# Designing a nanobody against RsfS

The target is ribosomal silencing factor RsfS from an unclassified Elusimicrobiota bacterium.

Target sequence: MENTTKKIAPITLAKEAARLFWGKKGKKIVVLNVHKLTTIADYIVIGTVESSVQMATVYDFIAAHFKQKGCFQIERQQTKVEQSPNWRIMDYGSVIVNIMTQPTREFYSLEKIWHKARKLTFR

Starting nanobody, numbered sequentially rather than by an antibody scheme: QVQLVETGGGLVQAGGSLRLSCVASGGVSSIYTVGWFRQAPGKERDFVAGINLRTGIIYYQDSVKGRFTISRDNAKNTVYLQMNSLKPEDTAVYYCKADILGPDPLYLLRDVWGRGTLVTVSS

The predicted pose of the binder on its target:
């Protein structure tokens, strides 16, 4: 019902999310191709924000952009990822966006888990 | 199923020391991070210290830096919190938390909490 959506290619969605993140002055933004490494997504976007205000701004900007294109976040069964002022996740199915503060990003070191993933250019 | 048990809490005078232990059992190879949290009466649960078991990265809340030390003993599946120079404001129930990663680590399938151990610091 709410998911009558026009399909956007996963790579396009990932690069657009990264550009929007960049446009709101996010730092250290990476796009990781995980298609060959996992079944849960094709691309992972990770970027850093410096405040809870910037966190909300980036989140809302990305969400509004994709809403206008008919793309909505999904909910997965058994996922209980805690949303916090230090780490928010936007799950578009084929693309998962991680918005993190720097200390949280360093602690979790997601890029080291995905060290085999190719990094894409998005600008 | 991962289970966590905290031990080592008790009553101690200001300036004293305690060592807390977080013993993990069940699926311990799936544990990605271990963190210590504390909750004083009427307060929200606060992060204290954490260790990323894959990378060795350690992070401390500023208020405990230099006084508390997190460490691990992989042979015993135990993470320790050495608490030195204790102050009355350190009085709280201390909880151990594990973040569990499956084959798809961008989705933390669940966090697991211990029951907590009470630390009381008298003046």
């Amino acid at each position: 019902m709410e998911n009558t959506t026009k399909k956007i290619a996963p790579i396009t969605l990932a690069k657009e999310a990264a550009r929007l993140f960049w446009g709101k002055k996010g730092k250290k933004i990476v796009v990781l191709n995980v298609h060959k490494l996992t079944t849960i997504a094709d691309y992972i976007v990770i970027g850093t924000v410096e405040s809870s205000v910037q966190m909300a701004t980036v989140y809302d900007f990305i969400a509004a952009h994709f809403k206008q294109k008919g793309c909505f976040q999904i909910e997965r069964q058994q996922t209980k990822v805690e949303q916090s002022p230090n780490w928010r996740i936007m799950d578009y199915g084929s693309v998962i966006v991680n918005i993190m503060t720097q200390p949280t990003r360093e602690f979790y070191s997601l890029e080291k888990i995905w060290h085999k993933a190719r990094k894409l250019t998005f600008r | 199923q991962v289970q966590l048990v905290e031990t080592g809490g008790g009553l101690v005078q200001a300036g004293g020391s305690l060592r807390l232990s977080c013993v993990a059992s069940g699926g311990v190879s799936s544990i990605y991070t271990v963190g210590w949290f504390r909750q004083a009466p009427g307060k929200e649960r606060d992060f204290v210290a954490g260790i990323n078991l894959r990378t060795g990265i350690i992070y401390y809340q500023d208020s405990v830096k230099g006084r508390f030390t997190i460490s691990r003993d992989n042979a015993k599946n135990t993470v320790y919190l050495q608490m030195n120079s204790l102050k009355p404001e350190d009085t709280a129930v201390y909880y151990c938390k594990a973040d569990i990663l499956g084959p798809d680590p961008l989705y933390l399938l669940r966090d697991v909490w211990g029951r907590g151990t009470l630390v009381t610091v008298s003046s």

All structures and binding effects described here are computed predictions, not measurements.

## Across the binder's CDRs

The first trial, N52W in CDR2, was predicted to impair binding. Neither the starting design nor the variant had a reliable placement on the target, so contacts could not explain the difference.

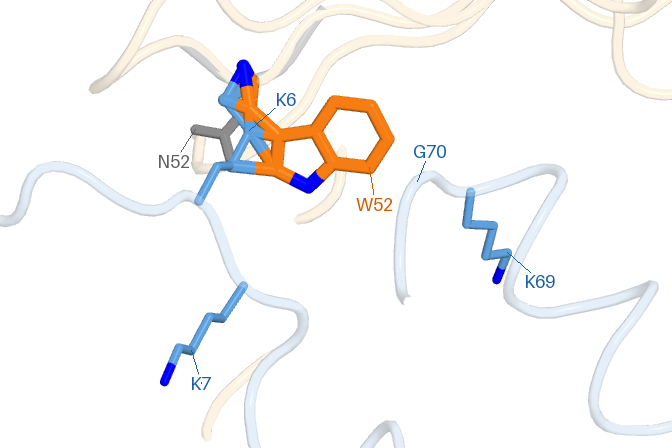
N52W near target Lys6, Lys7, Lys69 and Gly70, with the old binder laid onto the new pose (old side chain gray, new orange, target residues blue). Here and below, any dashes link polar atoms that lie close in one sampled model; the text counts only contacts that most of the models share.

Predicted affinity decreased with Y32K in CDR1. This swap traded an aromatic ring for a flexible, positive side chain, and the binding mode remained unresolved. The starting design stayed the parent.

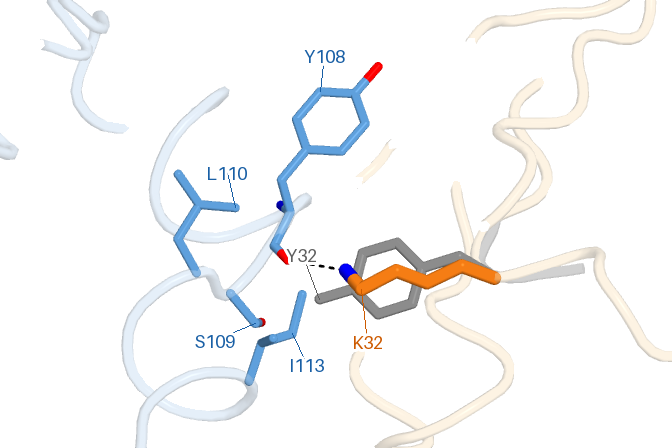
Y32K with target Tyr108, Ser109, Leu110 and Ile113.

D99E in CDR3 was predicted to improve binding and became the new parent. A credible complex now emerged, in which Glu99 formed a salt bridge with target Lys80 and both leaned against and hydrogen-bonded to target Tyr108. Glutamate's extra methylene probably supplied the necessary reach, although its charge also came close to that of target Glu82.

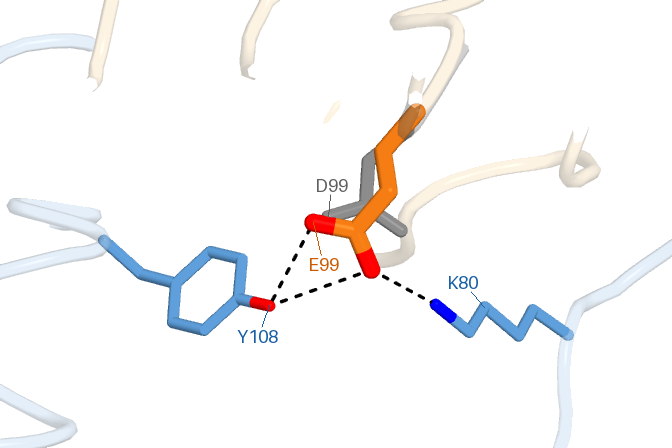
D99E with target Lys80 and Tyr108.

## CDR3 and its partners in CDR2

Y107N and L109F together brought a large increase in predicted affinity, and both were carried forward. Binder Tyr107 had rested against target Thr79, Ile89 and Ile96 and hydrogen-bonded to Asp91, whereas Asn107 only brushed Gln78 and Thr79. Binder Leu109 had skimmed target Gln78 and Lys80, but Phe109 nestled against Trp87, Tyr108 and Ile113, a hydrophobic patch well suited to a ring.

The nanobody also shifted. Its Tyr32 gained a hydrogen bond to the backbone of target Ser109, its Leu106 reached target Asp91, and its Glu99 escaped the like charge of target Glu82. This trial alone could not divide the credit between the swaps.

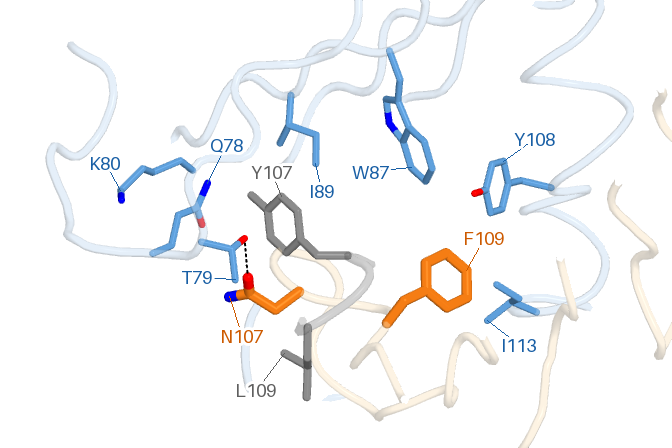
Y107N and L109F with target Thr79, Trp87, Ile89, Tyr108 and Ile113.

The predicted effect of N52I with L106D was strongly negative. In the parent, Asn52 hydrogen-bonded to the backbone of target Phe107, and Leu106 lay against target Ile40, Arg76, Asp91 and Ile96. The variant had no dependable pose. Isoleucine's side chain cannot make that hydrogen bond, and aspartate would put a negative charge beside target Asp91, so either swap could be responsible.

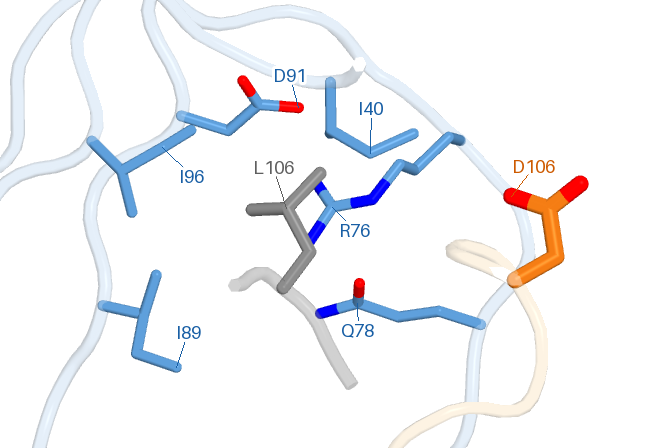
L106D, laid onto the parent's pose, with target Ile40, Arg76, Asp91 and Ile96.

G50D with P105L was expected to hurt badly. Binder Gly50 had just grazed target Phe107, while Pro105 fitted against target Thr38, Ile40, Ile44 and Trp114. The variant could not be placed with confidence. Both swaps added bulk, so crowding is plausible, but their effects were not separated.

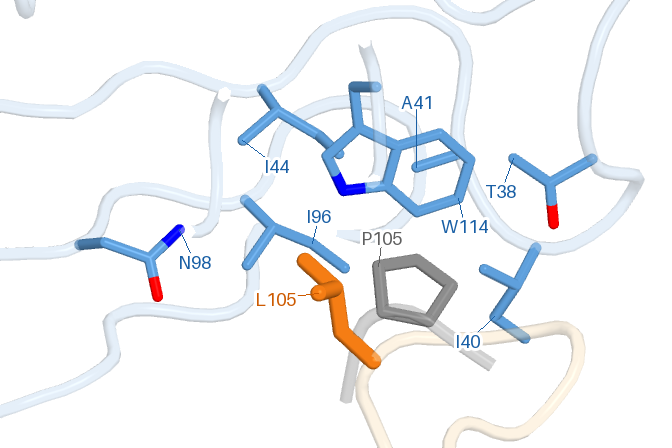
P105L with target Thr38, Ile40, Ile44 and Trp114.

N107Y restored the original tyrosine, and predicted affinity decreased sharply. Where Asn107 had made only light contact, the ring again met target Thr79, Ile89 and Ile96 and hydrogen-bonded to Asp91. Binder Asn52 and Asp104 gained contacts too. However, binder Pro105 lost target Ile40, Leu106 lost Asp91, and Phe109 lost Ile113.

The tyrosine apparently made its own contacts at its neighbours' expense. With Phe109 in place, the smaller asparagine was much the better fit in the model.

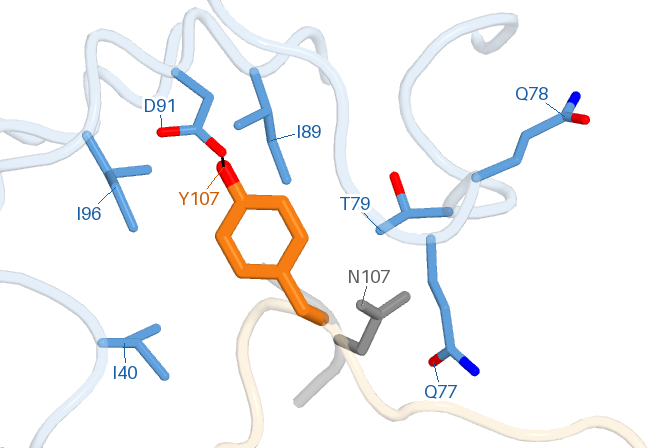
N107Y with target Thr79, Ile89, Asp91 and Ile96.

## Binder position 108

L108R was predicted to impair binding severely. Leucine had lightly touched target Leu110, Ile113 and Trp114, but arginine found no lasting partner. The pose moved, separating binder Leu101 from target Ile113, Pro105 from Thr38, and Leu106 from Asp91. A long, charged side chain seems poorly suited to this hydrophobic edge.

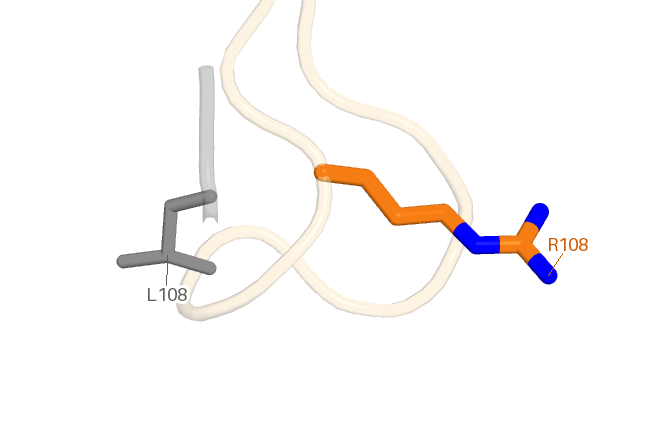
L108R, with the old binder laid onto the new pose and no target residue close enough to draw.

L108Q left predicted affinity essentially unchanged, so the parent kept its leucine. Glutamine sat more closely against target Ile113 and Trp114 and hydrogen-bonded to the tryptophan. The cost of stripping water from its amide may have offset those gains.

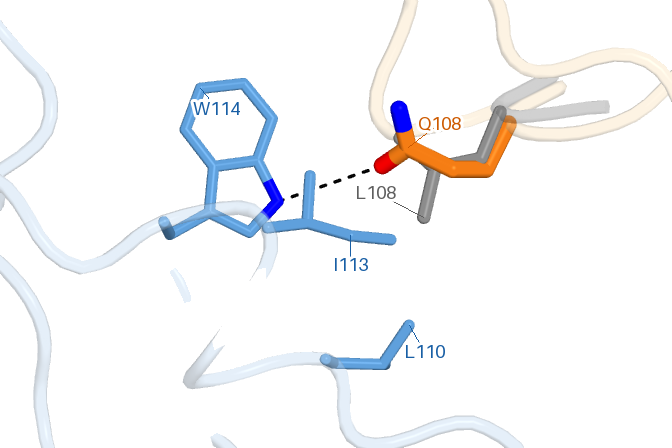
L108Q with target Leu110, Ile113 and Trp114.

## CDR2 and the neighbouring loops

Pairing T55R with P105D had a large negative predicted effect. Arg55 pressed against target Ser109 and Lys112, which Thr55 had only skimmed, but Asp105 kept just a faint touch on target Ile40 in place of proline's snug fit.

The nanobody shifted, gaining contacts through its Asn52, Asn107 and Leu108 while losing the bond from Tyr32 to target Ser109 and some packing by Leu106 and Phe109. Aspartate is a poor match for a largely nonpolar site, though placing arginine beside target Lys112 may also have contributed.

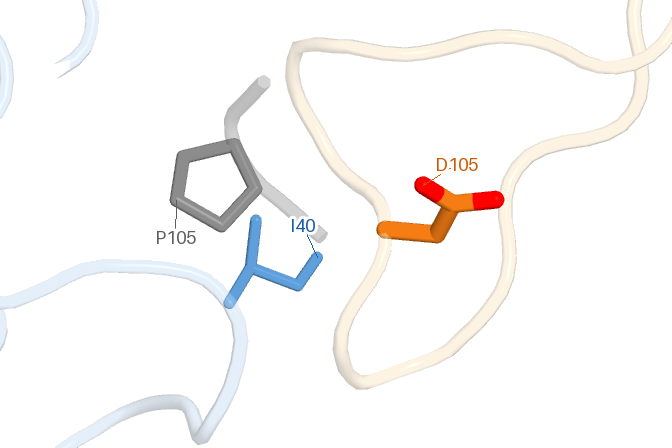
P105D with target Ile40, the old binder laid onto the new pose.

Predicted affinity increased with Y59E in CDR2, which joined the parent. Tyrosine and glutamate both lay against target Phe107, and no new salt bridge or hydrogen bond appeared. The contacts did not explain the gain.

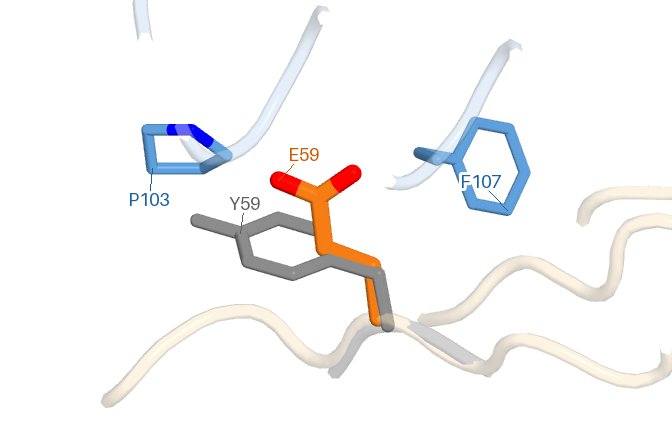
Y59E with target Pro103 and Phe107.

R54E was predicted to make little difference and was not kept. Neither side chain stayed in contact with the target, which probably explains why this CDR2 position tolerated a charge reversal.

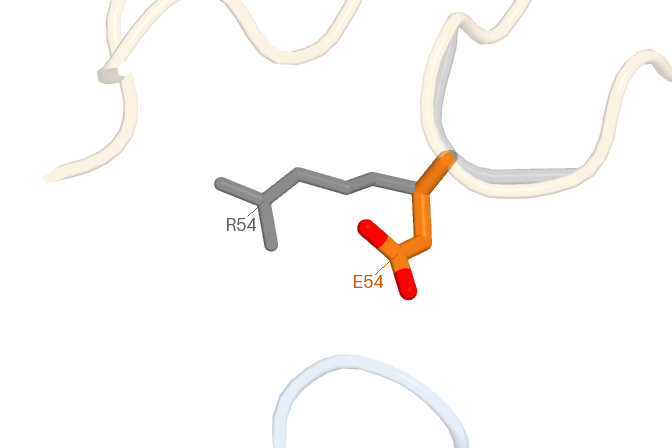
R54E, with no target residue close enough to draw.

Combining Y32R with E59Q was expected to hurt substantially. Binder Tyr32 had hydrogen-bonded to the backbone of target Tyr108 and Ser109 while resting against Tyr108 and Ile113, and Glu59 had contacted target Phe107. No reliable binding mode remained. Losing the ring is the likelier cause, since lysine at position 32 also fared poorly, but E59Q was not tested alone.

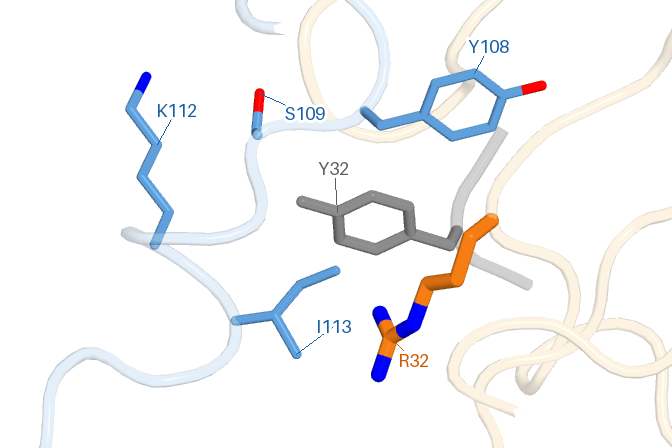
Y32R with target Tyr108, Ser109, Lys112 and Ile113.

## Around target Trp114 and Phe107

With L108V, predicted affinity decreased steeply. Valine still brushed target Leu110 but lost leucine's light contact with Ile113 and Trp114, and neighbouring binder Phe109 lost its packing against Ile113. Taken with the arginine and glutamine results, this suggests that the position needs an uncharged side chain with more reach than valine.

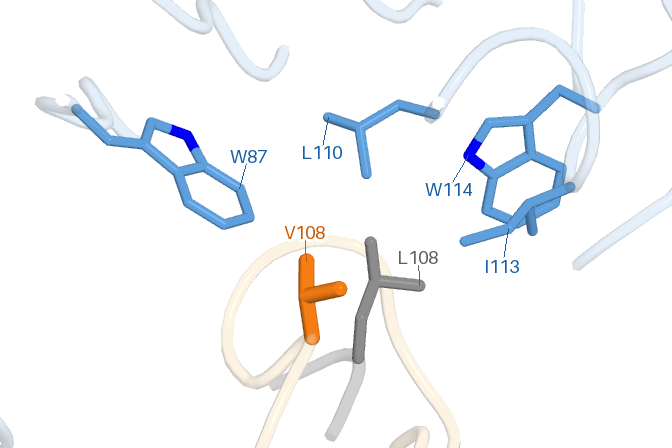
L108V with target Trp87, Leu110, Ile113 and Trp114.

P105G was predicted to impair binding greatly. Proline had fitted against target Thr38, Ile40, Ile44, Ile96 and Trp114, whereas glycine only grazed Trp114. The pose shifted, and although binder Asp104 picked up target Thr38, Leu106 lost target Asp91 and Ile96, and Tyr32 lost its bond to target Ser109. This lone swap showed that the proline mattered in the model, probably both by filling the site and by stiffening CDR3.

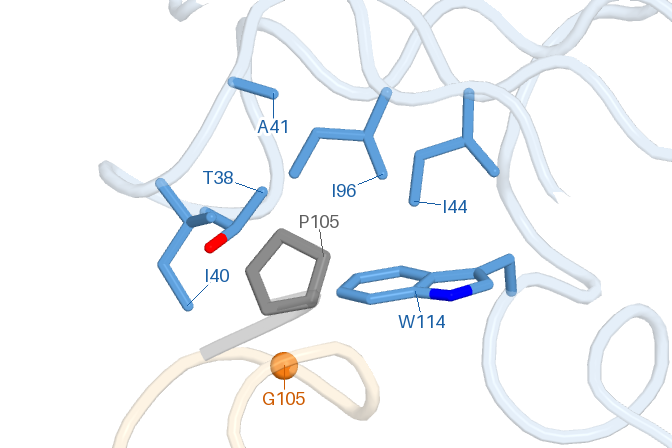
P105G with target Thr38, Ile40, Ile44, Ile96 and Trp114.

The predicted effect of I58T in CDR2 was neutral, and the parent stood. Isoleucine had no persistent target contact, while threonine made a marginal one with target Phe107. Binder Pro105 lost contact with target Ile44, with no clear overall consequence.

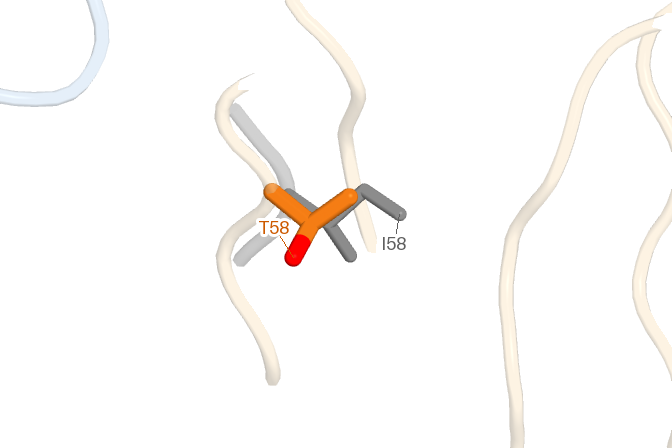
I58T, with no target residue close enough to draw.

## What RsfS wants from a binder

The best design carried D99E, Y107N, L109F and Y59E. It had a confidently modelled interface and was predicted to bind far better than the starting nanobody.

Final sequence: QVQLVETGGGLVQAGGSLRLSCVASGGVSSIYTVGWFRQAPGKERDFVAGINLRTGIIEYQDSVKGRFTISRDNAKNTVYLQMNSLKPEDTAVYYCKAEILGPDPLNLFRDVWGRGTLVTVSS

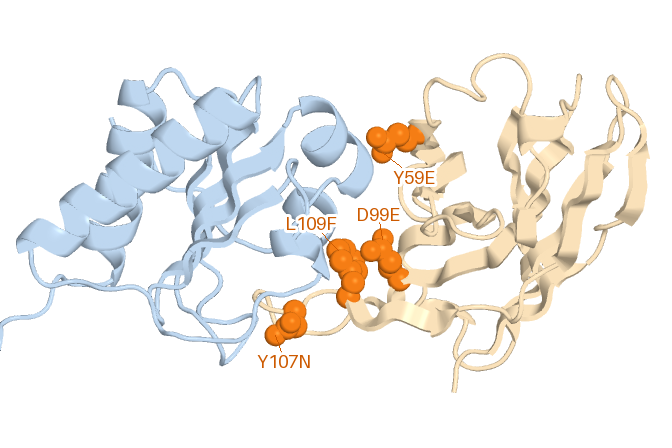
The final complex, with the target pale blue, the binder pale orange and the changed side chains shown as orange spheres.

The predictions favor a CDR3 that fits the target's hydrophobic surface closely. That means proline at binder position 105 against target Ile40, Ile44 and Trp114, leucine at 106 against Ile40 and Ile96, and phenylalanine at 109 against Trp87, Tyr108 and Ile113, which binder Leu101 also contacts. Between them, binder position 107 does best with a modest asparagine, and 108 with leucine or glutamine.

Around this core, the models favor binder Tyr32 and Asn52 for hydrogen bonds to the backbone of target residues 107 to 109, with binder Thr33, Ile57 and Glu59 against target Phe107. Binder Glu99 hydrogen-bonds to target Tyr108, and in the final design binder Asp111 supplies the salt bridge to target Lys80. Binder positions 54 and 58 appear more forgiving.

The predictions argue against replacing binder Pro105 or Tyr32, against arginine or valine at 108, and against tyrosine at 107 alongside Phe109. Charges at 105 and 106 are also suspect, although they were tried only in paired swaps. Above all, the predictions favor side chains that let the whole loop settle over those that win contacts by displacing their neighbours.